The target is competence protein ComFB from Gammaproteobacteria.

Target sequence: MILDNIHNHYERLVYEEIQRRLAAEKAPAFSDSALEDVACLALNHLPARYVRHSVDIAFYLTPKEHADMDQQVRDAVAAAFDLVILHPHRE

Starting nanobody, numbered sequentially rather than by an antibody scheme: QVQLVESGGGLVQAGGSLRLSCAASGITGKFSLMAWYRQDPGKQRALVARIYINGYTKYDDSVKGRFTISRDNAKNTVHLQMNSLKPEDTAVYYCNAELLGTSRDYWGQGTQVTVSS

Computed backbone of the complex, before any changes:
């Protein structure tokens, strides 16, 4: 199907930021399902950015646009961790 | 305008105790997490202890059982009770806090802890 080769670029950015926060020990030890909740919460608060190839984002964005995306991701992921910490068993 | 101010550092003999405190001012919100870091000469800051807004804590293995982190959310303060101090605990200790709902964090200026043998 035509959609099989399309993805939201923010999926990779959210994943990378979650891993960065875990490596920096800025999150408690969450289960895989809690981390999935974090990812969903973060993605649902970010704008859609569908692409076929992630490298196209790096090629076509200005440095300012790239920095703005990164900041939006950092804030969305931080807020998502806070929600899961304060509201366990979300769904 | 947000300011974190550490206190309670100083010189103490091995086996002694110190209590570090960090007070936040210039903020109307709460912190999602508050933490103590240490910095050894020539190294990056390293986590000593962290406490989350829900009360969960994390400690570096080298301080478990000796140090206790606590927070008072009403006062936006965090404390580190340091017991059974060793010369290896000598470092500059920094307070760190992340604002609830954002990735914005703040650092204190640091307080020296010196443990003599």
């Amino acid at each position: 199907m035509i959609l099989d080769n399309i993805h939201n670029h923010y999926e990779r950015l959210v994943y990378e930021e979650i891993q960065r926060r875990l490596a920096a020990e800025k999150a408690p030890a969450f289960s895989d399902s809690a981390l999935e909740d974090v990812a969903c919460l973060a993605l649902n608060h970010l704008p859609a950015r569908y692409v076929r190839h992630s490298v196209d984002i790096a090629f076509y964005l200005t440095p300012k646009e790239h920095a703005d995306m990164d900041q939006q991701v950092r804030d969305a992921v931080a807020a998502a961790f806070d929600l899961v910490i304060l509201h366990p068993h979300r769904e | 305008q947000v300011q974190l101010v550490e206190s309670g550092g100083g010189l103490v003999q091995a086996g002694g105790s110190l209590r570090l405190s960090c007070a936040a001012s210039g903020i109307t919100g709460k912190f999602s997490l508050m933490a103590w870091y240490r910095q050894d000469p020539g190294k990056q800051r390293a986590l000593v202890a962290r406490i989350y807004i829900n009360g969960y804590t994390k400690y570096d293995d080298s301080v478990k059982g000796r140090f206790t982190i606590s927070r008072d959310n009403a006062k936006n303060t965090v404390h580190l009770q340091m017991n059974s101090l060793k010369p290896e605990d000598t470092a500059v200790y920094y307070c760190n806090a992340e604002l609830l709902g954002t990735s914005r964090d703040y650092w204190g200026q640091g307080t020296q802890v010196t443990v003599s043998s």

All structures and binding effects described here are computed, and only experiments could confirm them.

## Variant 1: G101Q

Gly101, in the binder's CDR3, hydrogen-bonds through its backbone to Asp82 on a target helix. Replacing it with glutamine sharply decreases predicted affinity, and the nanobody has no reliable placement on the target. With the main chain so close to the helix, there may be little room for a side chain.

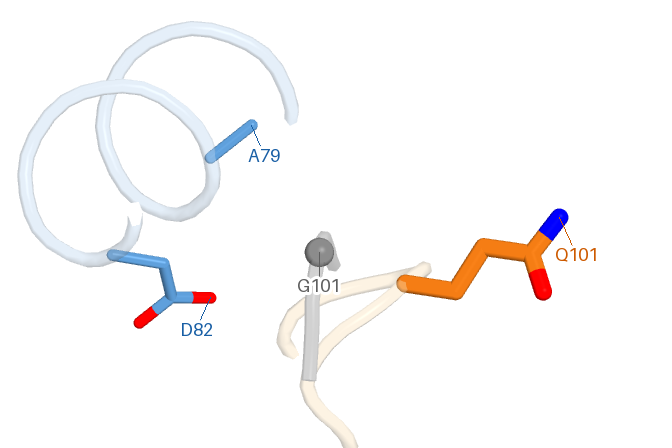
G101Q laid onto the earlier pose, with the old residue in gray, the new one in orange, and target Ala79 and Asp82 in blue. These views use one predicted model apiece and draw its polar contacts as dashes; the text follows the consensus of the predictions, so the two can differ.

## Variant 2: G101S and T102I

The same glycine becomes serine, while its neighbor Thr102, which only grazes target Asp75, Ala78 and Asp82, becomes isoleucine. The pair scores far below the starting design. No convincing complex emerges, so although a disturbed CDR3 backbone is plausible, the effects of the two mutations cannot be separated here.

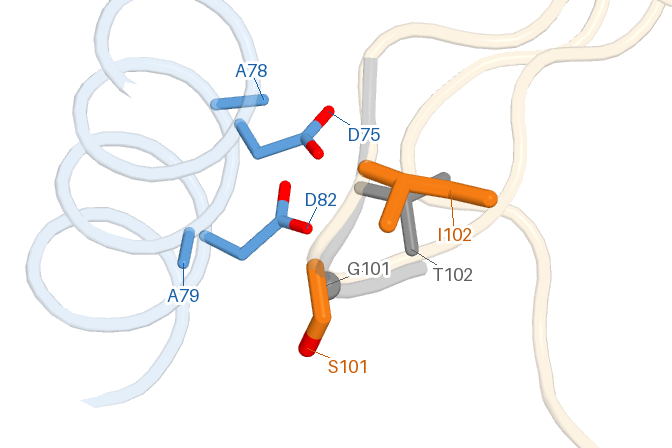
G101S and T102I beside target Asp75, Ala78, Ala79 and Asp82.

## Variant 3: Y52D and E98Q

In CDR2, Tyr52 lies against the target loop at Lys26, Ala27 and Pro28 and hydrogen-bonds to the Ala27 backbone. In CDR3, Glu98 forms a salt bridge with target Arg21. Changing them to aspartate and glutamine, respectively, is predicted to impair binding severely, leaving the pose uncertain. An aromatic surface and a charge pair disappear together, and either loss could be responsible.

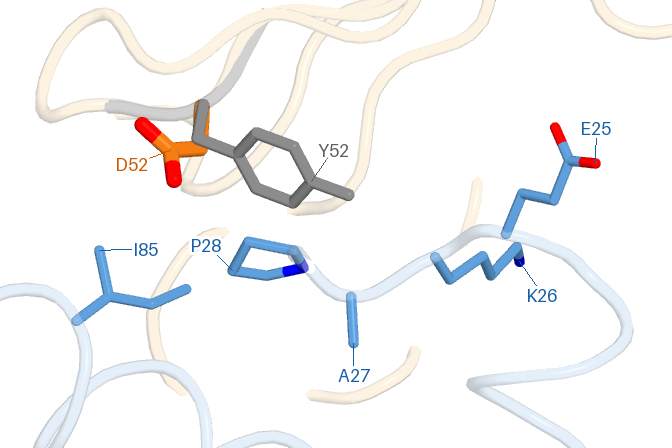
Y52D superimposed on the earlier pose, with target Glu25 through Pro28 and Ile85.

## Variant 4: G101N

Asparagine now replaces binder Gly101, the backbone partner of target Asp82. This is expected to reduce affinity greatly relative to the starting design, and the bound arrangement is unresolved. The shorter amide fails just as glutamine does, which suggests that the loop needs either glycine's small size or the backbone angles it readily adopts.

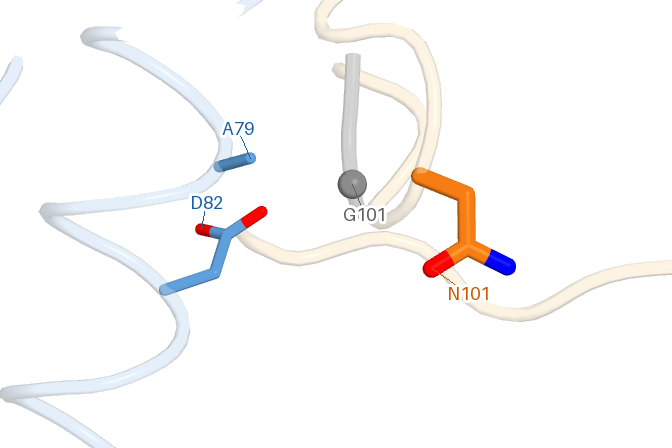
G101N placed on the earlier pose near target Ala79 and Asp82.

## Variant 5: S32R and L99H

Ser32 in CDR1 and Leu99 in CDR3, both in only slight contact with target Asp82, become arginine and histidine. Predicted affinity decreases steeply, and there is no trustworthy pose to inspect. Such faint original contacts do not explain the drop, though these residues might help shape the binder's own loops.

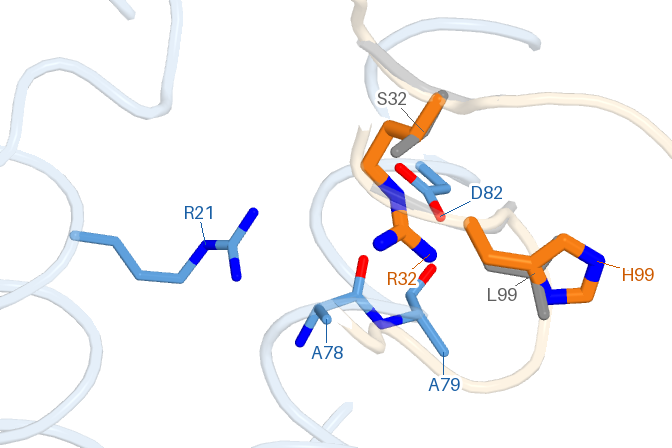
S32R and L99H overlaid on the earlier pose, with target Arg21, Ala78, Ala79 and Asp82.

## Variant 6: I53W

Ile53 in CDR2 makes a hydrophobic contact with target Leu86. With tryptophan in its place, the variant scores far below the starting design and cannot be positioned with confidence. Tryptophan is also hydrophobic, so the likelier difficulty is fitting its broad, rigid ring where a compact aliphatic side chain sat.

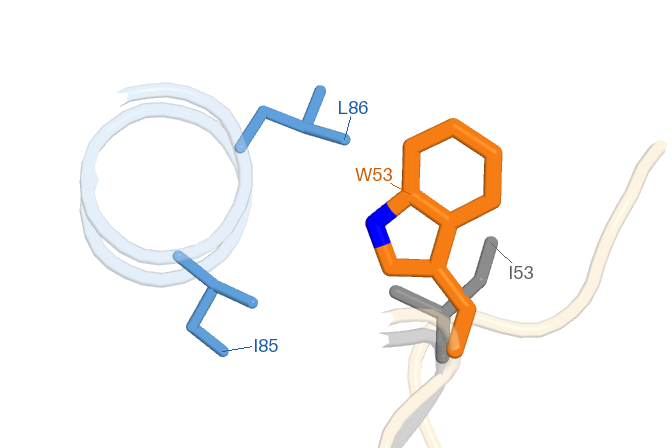
I53W next to target Ile85 and Leu86.

## Variant 7: L33S and D105E

Leu33 in CDR1, which rests against target Lys26, becomes serine, and Asp105 in CDR3, which has no persistent target contact, becomes glutamate. Predicted affinity increases, making this the best design so far, and both mutations are carried forward.

Ser33 has no lasting contact with the target, but Glu105 now forms a salt bridge with Lys26. Glutamate's extra methylene probably lets the carboxylate reach the lysine, and the smaller serine may make room for that pairing. Neither mutation is tested alone, so the gain belongs to the pair.

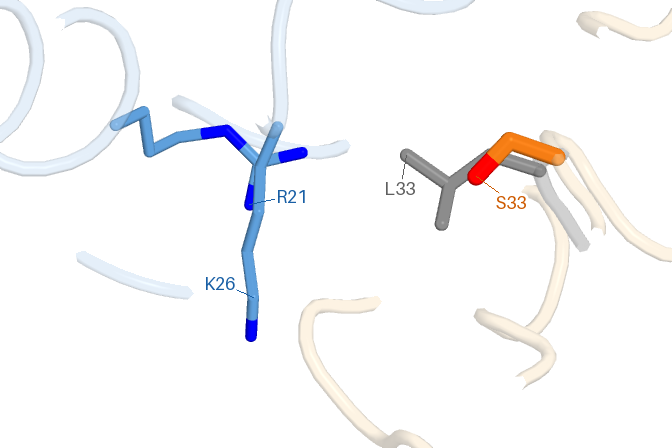
L33S with target Arg21 and Lys26.

## Variant 8: Y52K and N54M

Binder Tyr52, now lying against target Ala27 and Pro28 and still bonded to the Ala27 backbone, becomes lysine. Nearby Asn54, which touches target Ile85, becomes methionine. Together they are expected to reduce affinity substantially from the best design so far, and no dependable pose results. A flexible, charged lysine may be a poor substitute for the ring, but methionine could also contribute.

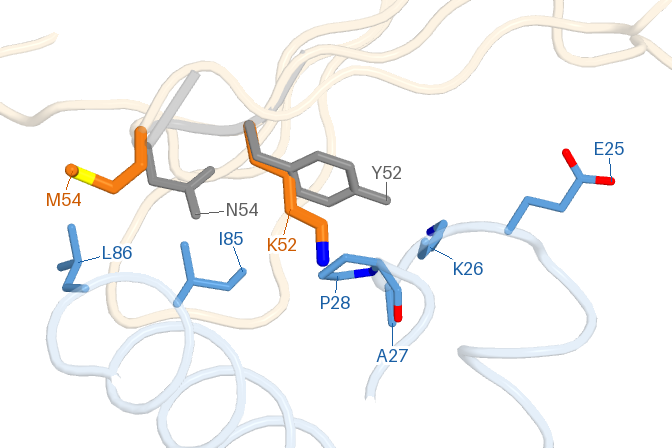
Y52K and N54M set on the earlier pose, with target Glu25 through Pro28, Ile85 and Leu86.

## Variant 9: Y52F

Phenylalanine removes only the hydroxyl from binder Tyr52, the residue that covers target Ala27 and Pro28 and hydrogen-bonds to the Ala27 backbone. The mutation is predicted to improve binding, and it joins L33S and D105E in the best design so far.

Phe52 gives up the hydrogen bond but lies against Lys26 as well as Ala27 and Pro28, while binder Lys58 gains a salt bridge with target Glu25. Nonpolar packing appears to be the main job of position 52, and losing the hydroxyl may let the target loop settle more favorably against CDR2.

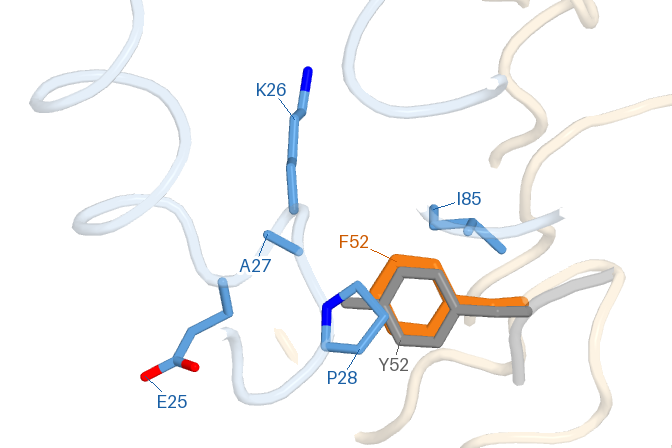
Y52F with target Glu25, Lys26, Ala27, Pro28 and Ile85.

## Variant 10: S103Q

Ser103 in CDR3 hydrogen-bonds to target Gln71 and Asp75, sits against Arg74, and also engages Asp75 through its backbone. Glutamine here scores far below the best design so far, with no well-defined complex. It can form hydrogen bonds too, but its greater length probably prevents the close approach to the helix that serine allows.

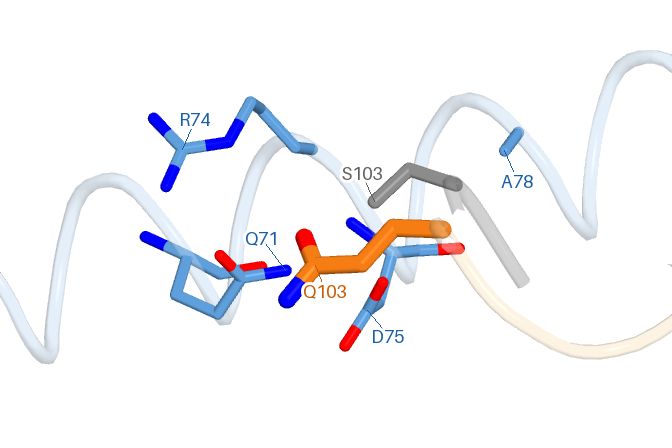
S103Q laid onto the earlier pose beside target Gln71, Arg74, Asp75 and Ala78.

## Variant 11: I53V and E98Q

Binder Ile53, in contact with target Leu86, shortens to valine, and binder Glu98, paired with target Arg21, becomes neutral glutamine. Predicted affinity decreases, so neither mutation is kept.

Val53 still reaches Leu86, whereas Gln98 merely brushes target Arg21 and Lys26. The salt bridge from binder Lys58 to target Glu25 is also lost. Removing the charge at position 98 is the more obvious explanation, although a cost from the smaller valine cannot be excluded.

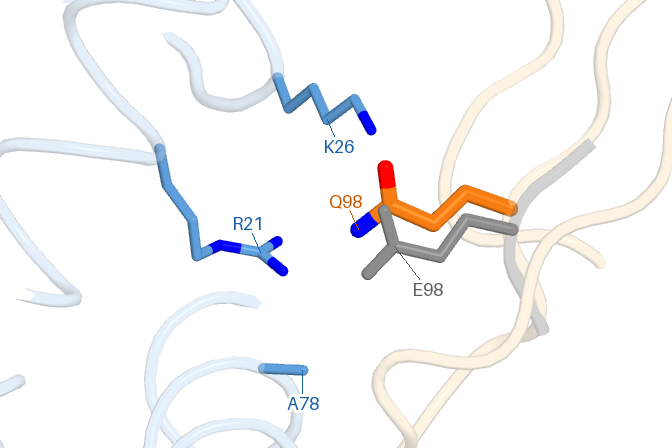
E98Q near target Arg21, Lys26 and Ala78.

## Variant 12: F52L

Leucine replaces binder Phe52, which spans target Lys26, Ala27 and Pro28. Predicted affinity is essentially unchanged, and phenylalanine stays.

Leu52 keeps Lys26 and Ala27 but loses Pro28. Binder Arg50 moves its hydrogen bond from the backbone of target Glu25 to that of Ala24, and binder Tyr56 picks up Ala27. Binder Lys58 loses its salt bridge with Glu25 and its bond to the Ala27 backbone. These shifts may offset one another, suggesting that a sizable nonpolar residue can serve here without being aromatic.

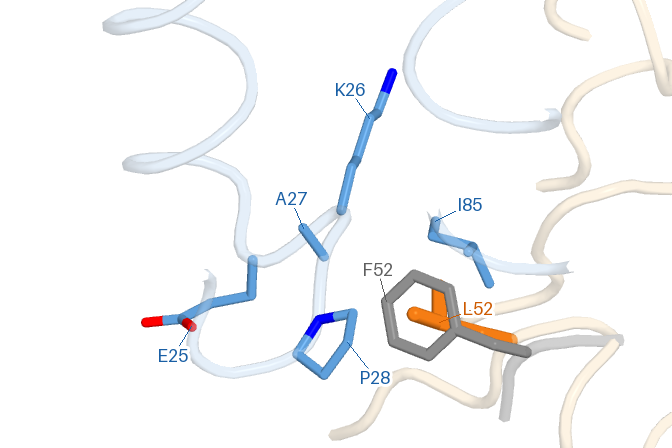
F52L alongside target Glu25 through Pro28 and Ile85.

## Variant 13: K58R

Lys58 in CDR2 lies against target Glu25 and Pro28, forming a salt bridge with the glutamate and a hydrogen bond to the Ala27 backbone. Arginine scores about level with the best design so far and is not adopted. It no longer touches Pro28 but preserves the other interactions, so either long, positively charged side chain seems adequate.

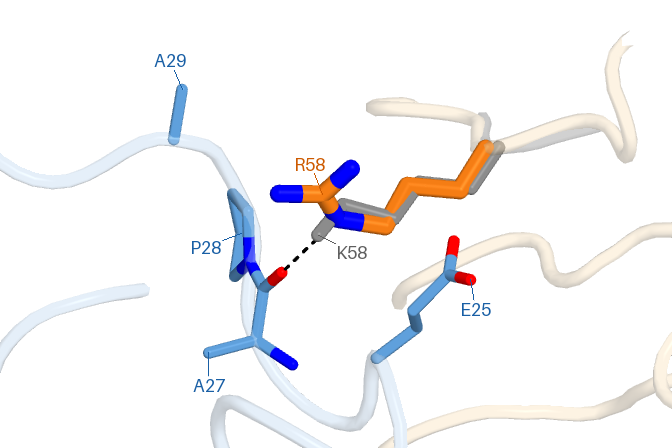
K58R with target Glu25, Ala27, Pro28 and Ala29.

## Variant 14: G101S

Serine replaces binder Gly101, still bonded through its backbone to target Asp82, this time with no accompanying mutation. It is predicted to impair binding heavily, and the nanobody's placement is unreliable. Even a small side chain appears to crowd or reshape this loop. G101S could therefore account for the result of variant 2, leaving the effect of T102I unknown.

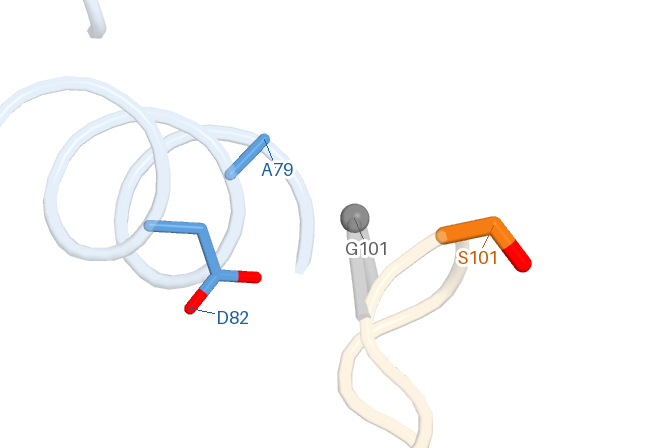
G101S superimposed on the earlier pose near target Ala79 and Asp82.

## Variant 15: N54F

Asn54 in CDR2, resting on target Ile85, becomes phenylalanine. The variant scores far below the best design so far and yields no credible pose. A hydrophobic neighbor evidently does not guarantee that a hydrophobic replacement will help. The site may need a smaller or more polar residue, which would also fit the variant containing N54M.

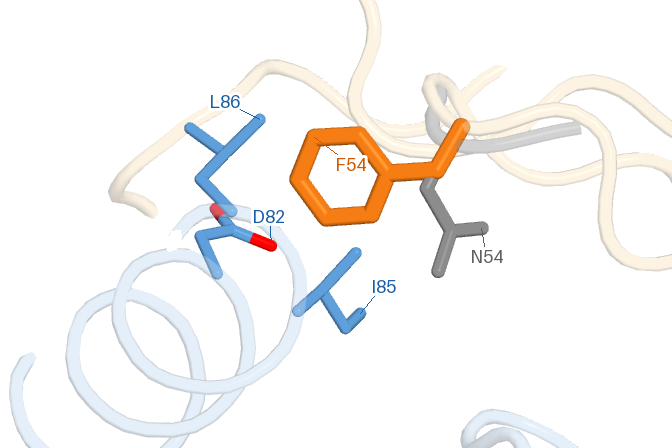
N54F overlaid on the earlier pose, with target Asp82, Ile85 and Leu86.

## Variant 16: K58R and S103N

Arginine again replaces binder Lys58 at target Glu25, Ala27 and Pro28, while asparagine replaces binder Ser103 at target Gln71, Arg74 and Asp75. A large decrease in predicted affinity follows, with the complex poorly defined. Because K58R alone is neutral in the same design, S103N is the likely cause. Even the shorter amide may be too large for serine's place.

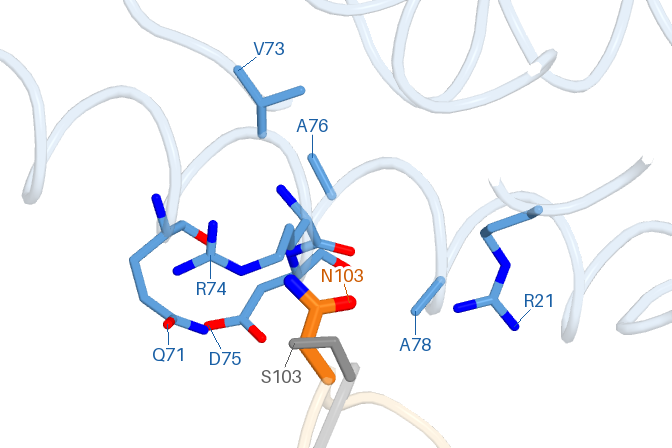
S103N placed on the earlier pose among target residues including Gln71, Arg74, Asp75 and Ala78.

## Variant 17: T102L and S103Y

In CDR3, Thr102, which skims target Asp75, Ala78 and Asp82, becomes leucine, and Ser103, hydrogen-bonded to target Gln71 and Asp75, becomes tyrosine. The combination is expected to reduce affinity drastically, and no pose can be trusted. Tyrosine's bulk would fit the pattern of the other replacements at position 103, though leucine's share is unknown.

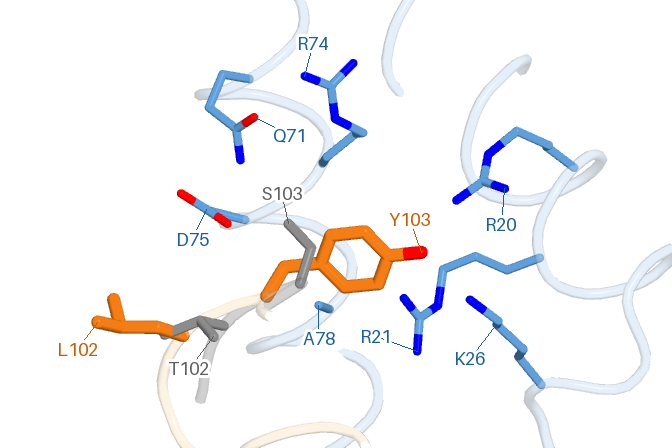
T102L and S103Y laid onto the earlier pose, with target residues including Arg21, Gln71, Arg74, Asp75 and Ala78.

## The final design

The best design overall is variant 9, carrying L33S, Y52F and D105E. It scores far above the starting nanobody, although its interface is predicted with only moderate confidence.

Final sequence: QVQLVESGGGLVQAGGSLRLSCAASGITGKFSSMAWYRQDPGKQRALVARIFINGYTKYDDSVKGRFTISRDNAKNTVHLQMNSLKPEDTAVYYCNAELLGTSREYWGQGTQVTVSS

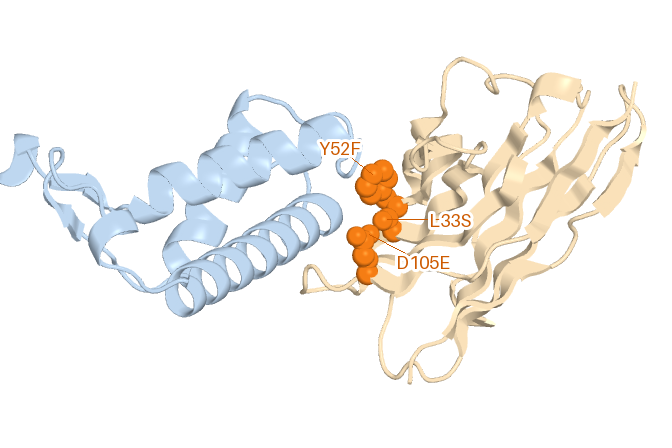
The whole final complex, with the target in pale blue, the binder in pale orange, and the side chains changed by L33S, Y52F and D105E as orange spheres.

## What ComFB wants from a binder

Along the target's helical surface from Gln71 to Asp82, the predictions favor small CDR3 residues that let the binder's backbone make hydrogen bonds. Gly101 bonds to target Asp82, with binder Leu100 packed alongside, and Ser103 bonds to target Gln71 and Asp75. Every variant that enlarges position 101 or 103 scores far lower.

At the target loop from Glu25 to Pro28, they favor nonpolar packing flanked by complementary charges. On the binder, that means phenylalanine or leucine at 52, lysine or arginine at 58 for target Glu25, and glutamate at 105, together with Ser33, for target Lys26. Binder Glu98 likewise appears worth keeping for target Arg21. Binder Leu47, Arg50 and Tyr56 also touch the loop, but their alternatives are untested.

Near target Ile85 and Leu86, the predictions favor the binder's compact Ile53 and Asn54 over large aromatics. Charged residues at position 52 and the combination of S32R with L99H also look best avoided, although that evidence comes only from paired mutations.